Q: What is the target?

A: A bacterial SH3 domain from Tepidiphilus, and the binder is a nanobody. All structures and changes in binding here come from prediction, not measurement.

Q: These are the starting sequences.

Target: MKRRGGGLLGTGPSRAFAWLAAALIFVAPVPTHAEGATYRHVTALTPAYLAPGEPVPVFSLLPGTPVEWIQNRGEWAQIRDAEGGLYWVPAANLDDLRTVIVIVDRAEIRSAPDPAAAIVCEVERNVVLALLGTSDGWAEVAAGPLRGFIPRSAVWGL

Nanobody: QVQLQESGGGLVQAGGSLRLSCAASRSISDVLFMNWYRQPPGMQRELVATINSDDETYYADSVKGRFTISRDRARNTVYLQMNSLKPEDTGVYYCNAIYLRGSGYRGDNYWGQGTQVTVSS

Co-folded model of the target and the binder:
């Protein structure tokens, strides 16, 4: 409800008074995890679990894989992977260096952040790239010794 | 489908040595990682040693310098040489193979059935 001007009262509710706090409830959007996210990468082969203390991992994340950090619980960290799944991993396996992963079938890395710039190389889905910086719709990345710019829409981890 | 079969476990005195073997039913030439895990009594499995496709190795701090992972591609077998064994090395040792799942950043885990290692003081 927002819309029409409603005058929302700024005073906090009090149990001693009858306030109409619920009458102008604004429906908040469900939080998304894509924006404002905190990203890390895994430094080593990393077992991923559905819950802390499970005896067997459901799969392993390969070294370098970007993840979204959600929270820590003791020696465990909850993370989200590129497909949106939530898992628990050893917190010690996460590092602040940033990587991104290609989420389209094929993308071009260019010499400048410009769709007309020369192509340095092409990368396929699931290639992991070091993140060097970002600008206006582009990510500056490294693919081994090669450096260049890839559209932000082609990668996950930003 | 990959089947892994461990062997070489047993009872040994502290300070002794054992060599574990893990035979794989699928070629290990294209495996991403071969791992040894162990599960001490009443505890969670923990990674002990890793060997990747480039023969680079990693060891848990508790075993570094005492254990060596290696492989024989011709026999499709991975080994764990365990020297200077301590009572705290007691547990079930599991072979684990990681092959690429089609996504390229997840590995599918395959596990053996485990072999018991018991180190007496």
């Amino acid at each position: 409800m927002k819309r029409r001007g409603g005058g929302l009262l700024g005073t906090g509710p009090s149990r001693a008074f009858a306030w109409l706090a619920a009458a102008l409830i604004f429906v908040a959007p469900v939080p998304t995890h894509a924006e404002g996210a905190t990203y890390r990468h895994v430094t080593a082969l990393t077992p991923a679990y559905l819950a802390p203390g499970e005896p067997v991992p459901v799969f392993s994340l390969l070294p370098g894989t970007p993840v979204e950090w959600i929270q820590n619980r003791g020696e465990w960290a909850q993370i989200r992977d590129a497909e949106g799944g939530l898992y628990w991993v050893p917190a010690a396996n996460l590092d602040d260096l940033r990587t991104v992963i290609v989420i389209v079938d094929r993308a071009e890395i260019r010499s400048a952040p410009d769709p007309a710039a020369a192509i340095v190389c092409e990368v396929e889905r699931n290639v992991v790239l070091a993140l060097l910086g970002t600008s206006d719709g582009w990510a500056e990345v490294a693919a081994g010794p090669l450096r260049g710019f890839i559209p932000r829409s082609a990668v996950w981890g930003l | 489908q990959v089947q892994l079969q461990e062997s070489g476990g047993g009872l040994v005195q502290a300070g002794g040595s054992l060599r574990l073997s893990c035979a794989a039913s699928r070629s290990i030439s294209d495996v991403l990682f071969m791992n040894w895990y162990r599960q001490p009594p009443g505890m969670q499995r923990e990674l002990v040693a890793t060997i990747n496709s480039d023969d680079e190795t990693y060891y848990a701090d508790s075993v570094k310098g005492r254990f060596t992972i290696s492989r024989d591609r011709a026999r499709n077998t991975v080994y764990l040489q365990m020297n200077s064994l301590k009572p705290e090395d007691t547990g079930v040792y599991y072979c684990n193979a990681i092959y690429l799942r089609g996504s390229g950043y997840r590995g599918d885990n395959y596990w053996g059935q485990g072999t018991q290692v018991t180190v007496s003081s």

Where is the site?

A: Numbering each chain sequentially, it includes the target's strand residues Phe59, Ser60 and Asp81 and loop residues Leu45, Leu62 and Glu83, so it offers hydrophobic patches beside an acidic pair. The nanobody meets it mainly through CDR3, with CDR1 alongside and framework Trp111 against the target's Val56 and Pro57.

Q: In the binder's CDR1, is the effect of threonine in place of Asn35 positive, negative, or null?

A: Negative, by prediction. Asn35 only grazes the target's Leu45, yet the mutant has no reliable binding pose. So faint a contact doesn't explain the loss.

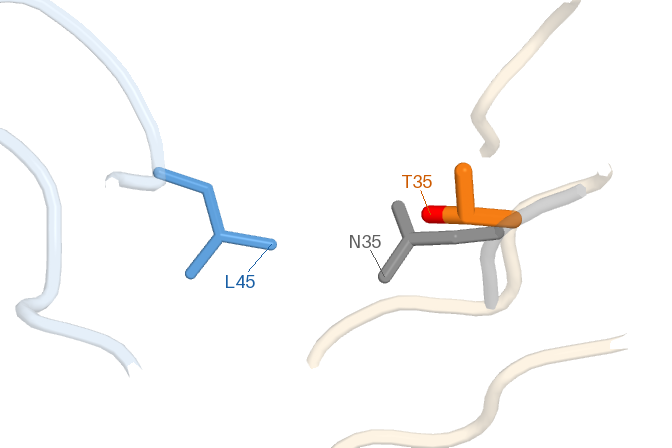
Threonine in place of Asn35 near the target's Leu45, with the old side chain gray, the new one orange and target residues blue. In every panel, a dashed line is a polar contact in that particular model; the description keeps to bonds found in a majority of the models.

Q: Is isoleucine in place of Phe33, also in CDR1, worth it?

A: Probably not; binding is predicted to fall. The phenylalanine lies against the target's Leu45, Leu62 and Pro63. Isoleucine is hydrophobic too, but this mutant finds no convincing pose, so hydrophobicity alone seems insufficient.

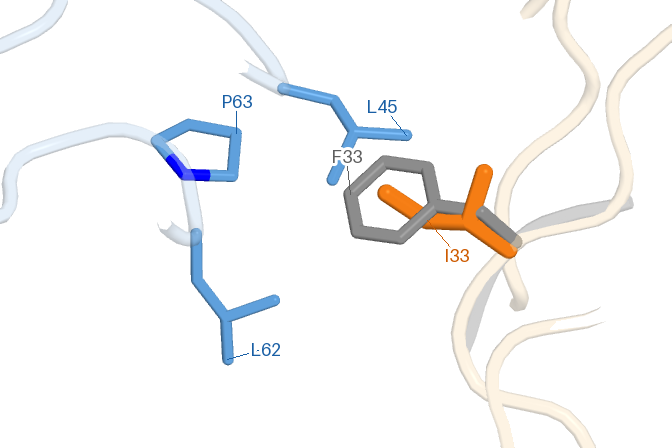
Isoleucine in place of Phe33, overlaid on the earlier pose, with the target's Leu45, Leu62 and Pro63.

Q: Can valine in place of Phe33 be regarded as beneficial?

A: No, it is predicted to be inconsequential. Valine keeps only the contact with the target's Leu45. The binder's Leu100 takes over from its Leu32 against the target's Leu62, perhaps compensating, and its Tyr105 loses a hydrogen bond. Why valine is tolerated when isoleucine isn't remains unclear. The starting design stays the incumbent, the best so far.

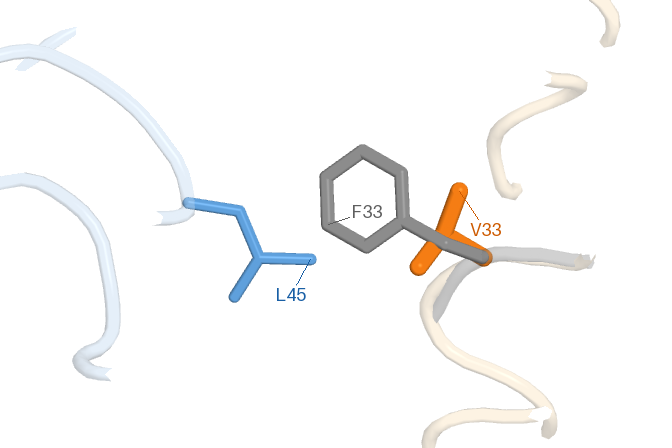
Valine in place of Phe33 beside the target's Leu45, with the old binder overlaid on the new pose.

Q: In CDR3, does leucine in place of Gly107 improve binding, or is it a liability?

A: It's a serious liability in the predictions. Gly107 makes a backbone-to-backbone hydrogen bond with the target's Ser60, and the mutant has no dependable pose. Glycine presumably lets the two chains approach closely, leaving little room for a bulky side chain.

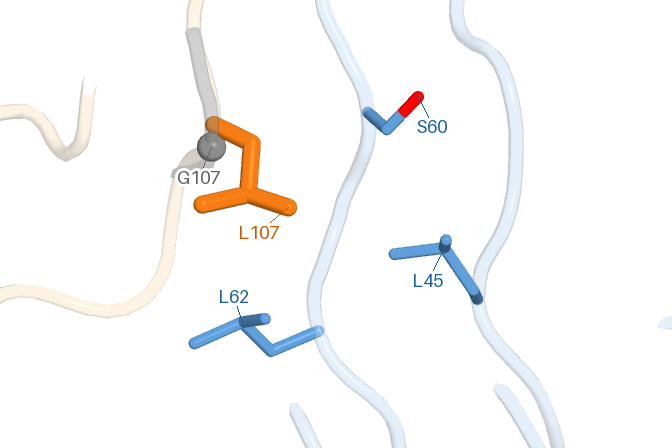
Leucine in place of Gly107, with the target's Leu45, Ser60 and Leu62.

Q: What's the likely effect of glycine in place of Arg106, next door?

A: A predicted loss in binding. The arginine rests on the target's Phe59 and forms salt bridges with Asp81 and Glu83. Glycine offers neither the long side chain nor the positive charge, which may be why no credible pose emerges.

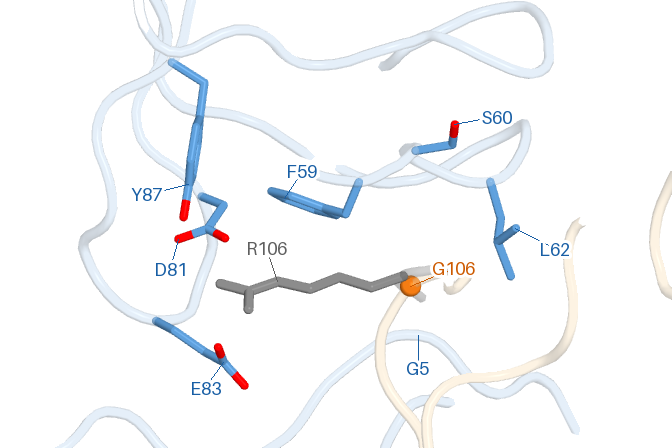
Glycine in place of Arg106, with target residues including Phe59, Asp81 and Glu83.

Q: Is the effect of valine in place of Ile98, in CDR3, positive, negative, or null?

A: Positive, as modelled. Both residues sit against the target's Leu45, so the contacts don't account for the gain, though a side chain one carbon smaller may fit more comfortably. This mutant becomes the incumbent.

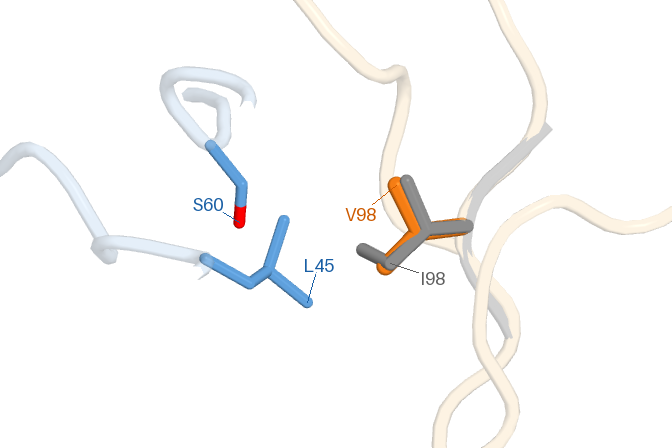
Valine in place of Ile98 near the target's Leu45 and Ser60, with the old binder overlaid on the new pose.

Q: I'm thinking about threonine in place of Tyr105, in CDR3. Worth it?

A: Probably not; binding is predicted to weaken. The tyrosine touches the target's Leu61, Thr65, Asp81, Ala82, Glu83 and Ile101. It hydrogen-bonds to Asp81 and the backbone of Ala82 and Glu83, while its own backbone pairs with that of Leu62. With threonine the pose shifts, and only the contacts with Thr65 and Ile101 survive.

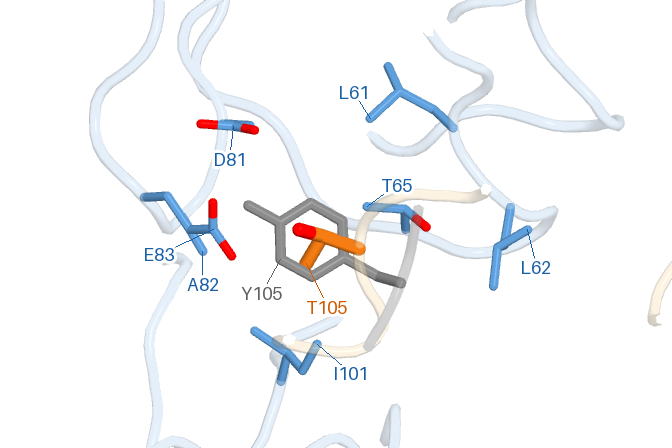
Threonine in place of Tyr105, with target residues including Leu62, Thr65, Asp81 and Ile101.

Q: Can glutamate in place of Phe33 be regarded as beneficial?

A: Yes, it is predicted to be beneficial. In the incumbent, the ring touches the target's Leu45 and Pro63. Glutamate keeps Leu45 and adds a salt bridge to the target's Arg3.

The pose also shifts: the binder's Leu32, Leu100 and Asn109 gain contacts with the target's Leu45, Leu62 and Pro57, respectively, while its Arg106 loses a hydrogen bond to Tyr87. The gain could come from this repacking as much as from the charge. Glu33 joins Val98 in the incumbent.

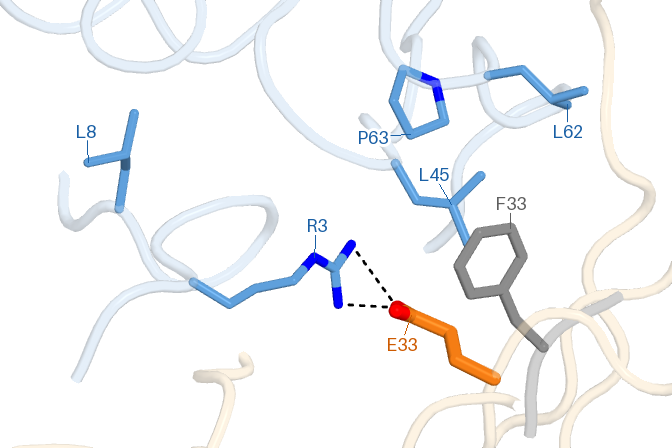
Glutamate in place of Phe33, with target residues including Arg3, Leu45 and Pro63.

Q: With Glu33 present, does threonine in place of Tyr105 improve binding, or is it a liability?

A: Neither; it's computed to be neutral. Threonine gives up the hydrogen bond to the target's Asp81 and most of the ring's packing, and the binder's Leu32 leaves the target's Leu62. This time, however, position 105 keeps its backbone bond to Leu62, along with the Ile101 contact. Preserving that register may soften the loss of the ring. The incumbent keeps tyrosine.

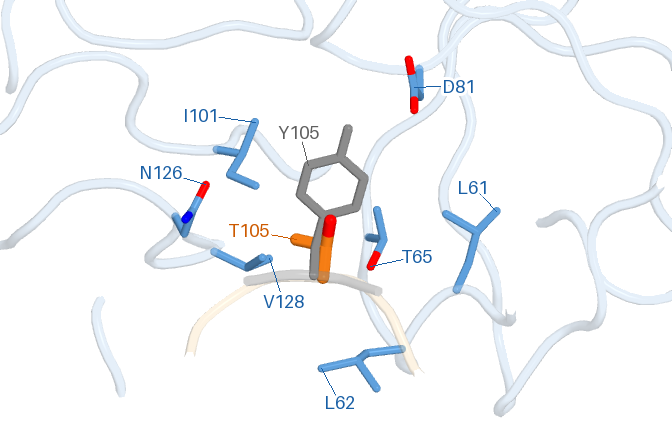
Threonine in place of Tyr105, with target residues including Leu61, Leu62, Asp81 and Ile101.

Q: What's the likely effect of arginine in place of Asn35?

A: A drop in predicted binding. Asn35 now just brushes the target's Arg3, and arginine only skims Leu45 and Ser60. The pose moves, and although the binder's Arg106 regains its bond to Tyr87, its Ser103 loses a bond to the target's Asn126 and its Asn109 lets go of Pro57 and Ser60. With threonine also unfavorable, asparagine may be supporting the binding loops' arrangement.

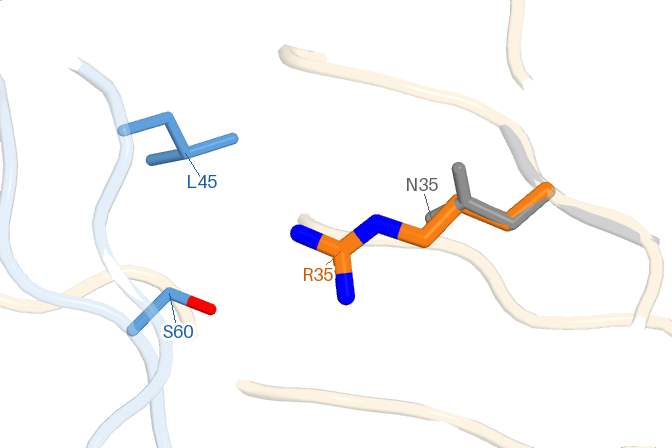
Arginine in place of Asn35 near the target's Leu45 and Ser60, with the old binder overlaid on the new pose.

Q: Is the effect of aspartate in place of Glu33 positive, negative, or null?

A: Null, in the predictions. The shorter acid still touches the target's Leu45 but loses the salt bridge to Arg3, which suggests that the bridge contributes little. Glutamate stays.

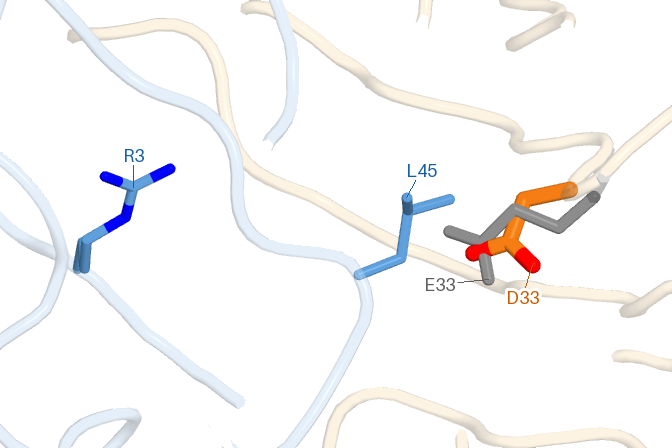
Aspartate in place of Glu33, with the target's Arg3 and Leu45.

Q: How about valine in place of Tyr58, in CDR2? Worth it?

A: Not for binding; no change is expected. The tyrosine leans on the target's Met1 and Lys2, whereas valine has no lasting contact. The bond from the binder's Ser103 to the target's Asn126 also disappears. Neither the chain's tip nor that bond seems essential, and the incumbent stands.

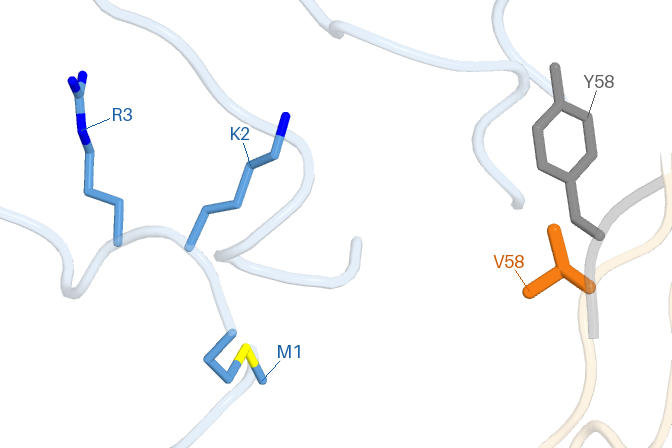
Valine in place of Tyr58, with the target's Met1, Lys2 and Arg3.

Q: Can tyrosine in place of Leu32, in CDR1, be regarded as beneficial?

A: No, it is predicted to be strongly detrimental. Leucine touches both Leu45 and Leu62 of the target, while tyrosine leaves Leu45 and lies against Leu62 and Pro63. The pose shifts, and the binder's Asn109 and Trp111 both come off the target's Pro57. The larger ring plausibly pushes the nanobody out of its seat.

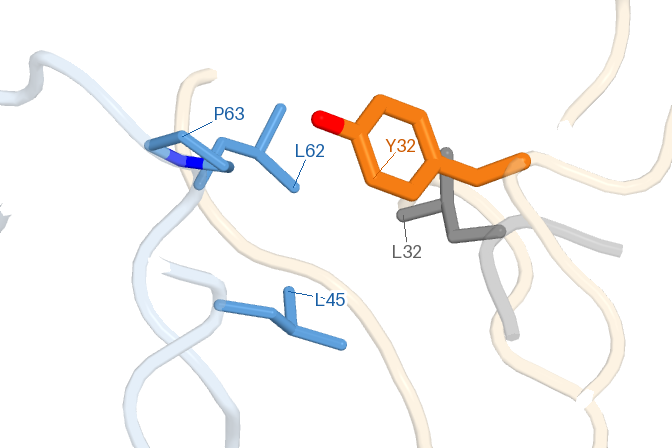
Tyrosine in place of Leu32, with the target's Leu45, Leu62 and Pro63.

Q: Does aspartate in place of the binder's Arg101, in CDR3, improve binding, or is it a liability?

A: It improves predicted binding. The arginine hardly reaches the target's Val58 and Phe59, and aspartate makes no stable contact. The binder's Tyr105 gains a contact with the target's Asn126 but loses Leu61 and its backbone bond to Leu62, which the binder's Leu32 also leaves. These changes don't clearly explain the gain; reversing the charge may alter the loop's shape or electrostatics. Asp101 enters the incumbent.

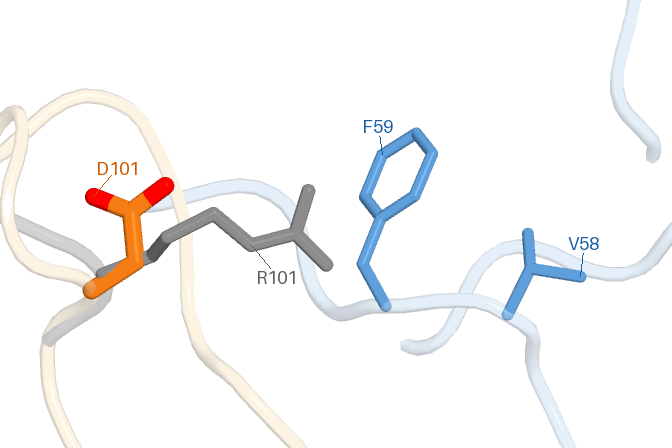
Aspartate in place of Arg101, with the target's Val58 and Phe59.

Q: What's the likely effect of tyrosine in place of Val98?

A: A large loss in binding is expected. Valine sits against the target's Leu45, and with tyrosine no trustworthy pose appears. Since valine also outperforms isoleucine, space here is probably tight.

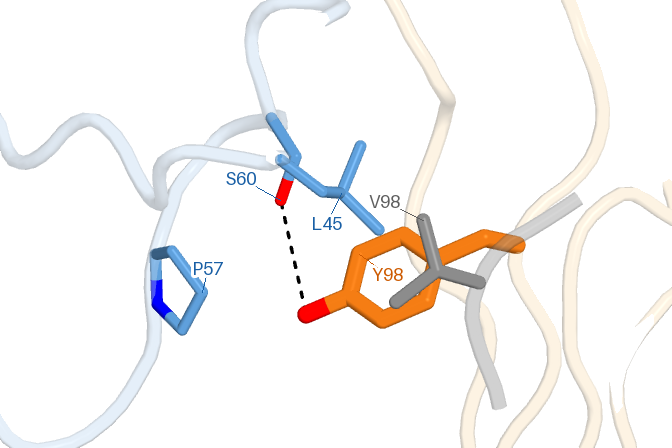
Tyrosine in place of Val98, with the target's Leu45, Pro57 and Ser60.

Q: Is the effect of glutamine in place of Glu33 positive, negative, or null?

A: Null, as computed. In this incumbent, glutamate already lacks the salt bridge and simply touches the target's Leu45. Glutamine does the same, though the binder's Ser103 loses its bond to the target's Asn126. The negative charge appears dispensable, but the incumbent is unchanged.

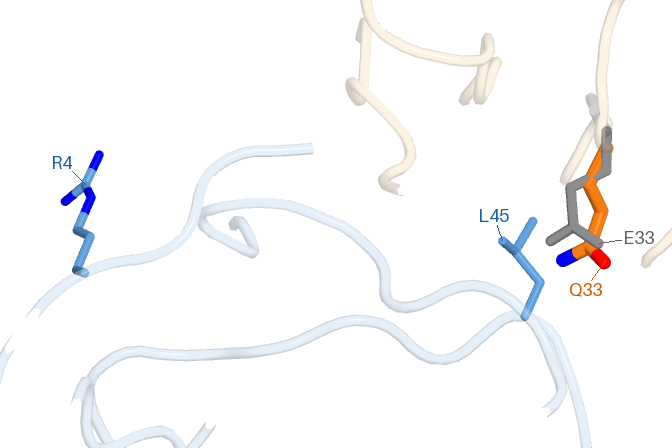
Glutamine in place of Glu33, with the target's Arg4 and Leu45.

Q: Is serine in place of Tyr105 worth it?

A: Probably not; binding is predicted to fall sharply. The tyrosine now hydrogen-bonds to the target's Asp81 and the backbone of Ala82, and contacts Glu83, Ile101 and Asn126. The serine mutant has no reliable pose. With the backbone bond to Leu62 already gone, the loop may depend more on the ring, though serine also offers less packing surface than threonine.

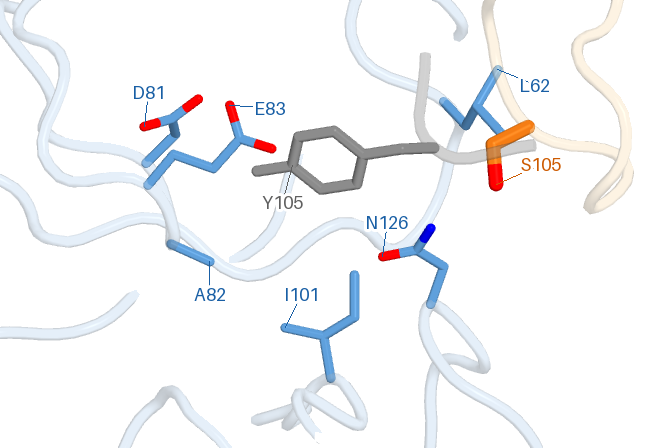
Serine in place of Tyr105, overlaid on the earlier pose, with target residues including Asp81, Ala82, Glu83 and Ile101.

Q: Which design is best overall?

A: The one with glutamate in place of Phe33, valine in place of Ile98 and aspartate in place of Arg101. It is predicted to bind far better than the starting design, with a confidently modelled interface.

Its sequence: QVQLQESGGGLVQAGGSLRLSCAASRSISDVLEMNWYRQPPGMQRELVATINSDDETYYADSVKGRFTISRDRARNTVYLQMNSLKPEDTGVYYCNAVYLDGSGYRGDNYWGQGTQVTVSS

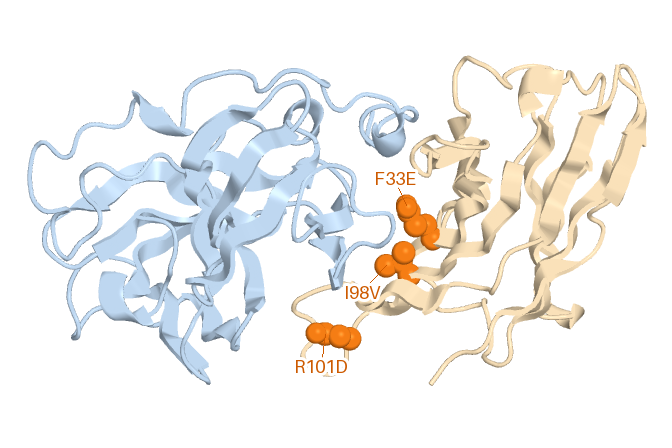
The whole final complex, with the target pale blue, the binder pale orange and side chains that differ from the start as orange spheres.

Q: So what does this target want from a binder?

A: The predictions favor a CDR3 built around Tyr105, Arg106 and Gly107. Tyrosine supplies a ring and hydrogen bonds near the target's Asp81, arginine pairs with the acidic Asp81 and Glu83, and glycine lies backbone to backbone with Ser60. Shrinking either large residue is risky, although threonine at 105 is tolerated in one background.

Against the target's Leu45, they favor modest aliphatic side chains, the binder's Leu32 and Val98, and disfavor tyrosine at either position. At binder position 33, glutamate, aspartate and glutamine perform comparably, while isoleucine fares poorly. Asparagine is preferred at 35 and aspartate over arginine at 101, despite little direct contact.

The binder's Leu100, Asn109 and Trp111, with framework Gln44 and Arg45, complete the modelled interface, but no substitution tests them. Contacts with the target's first few residues appear optional. Above all, the predictions argue against added bulk at binder positions 32, 98 and 107.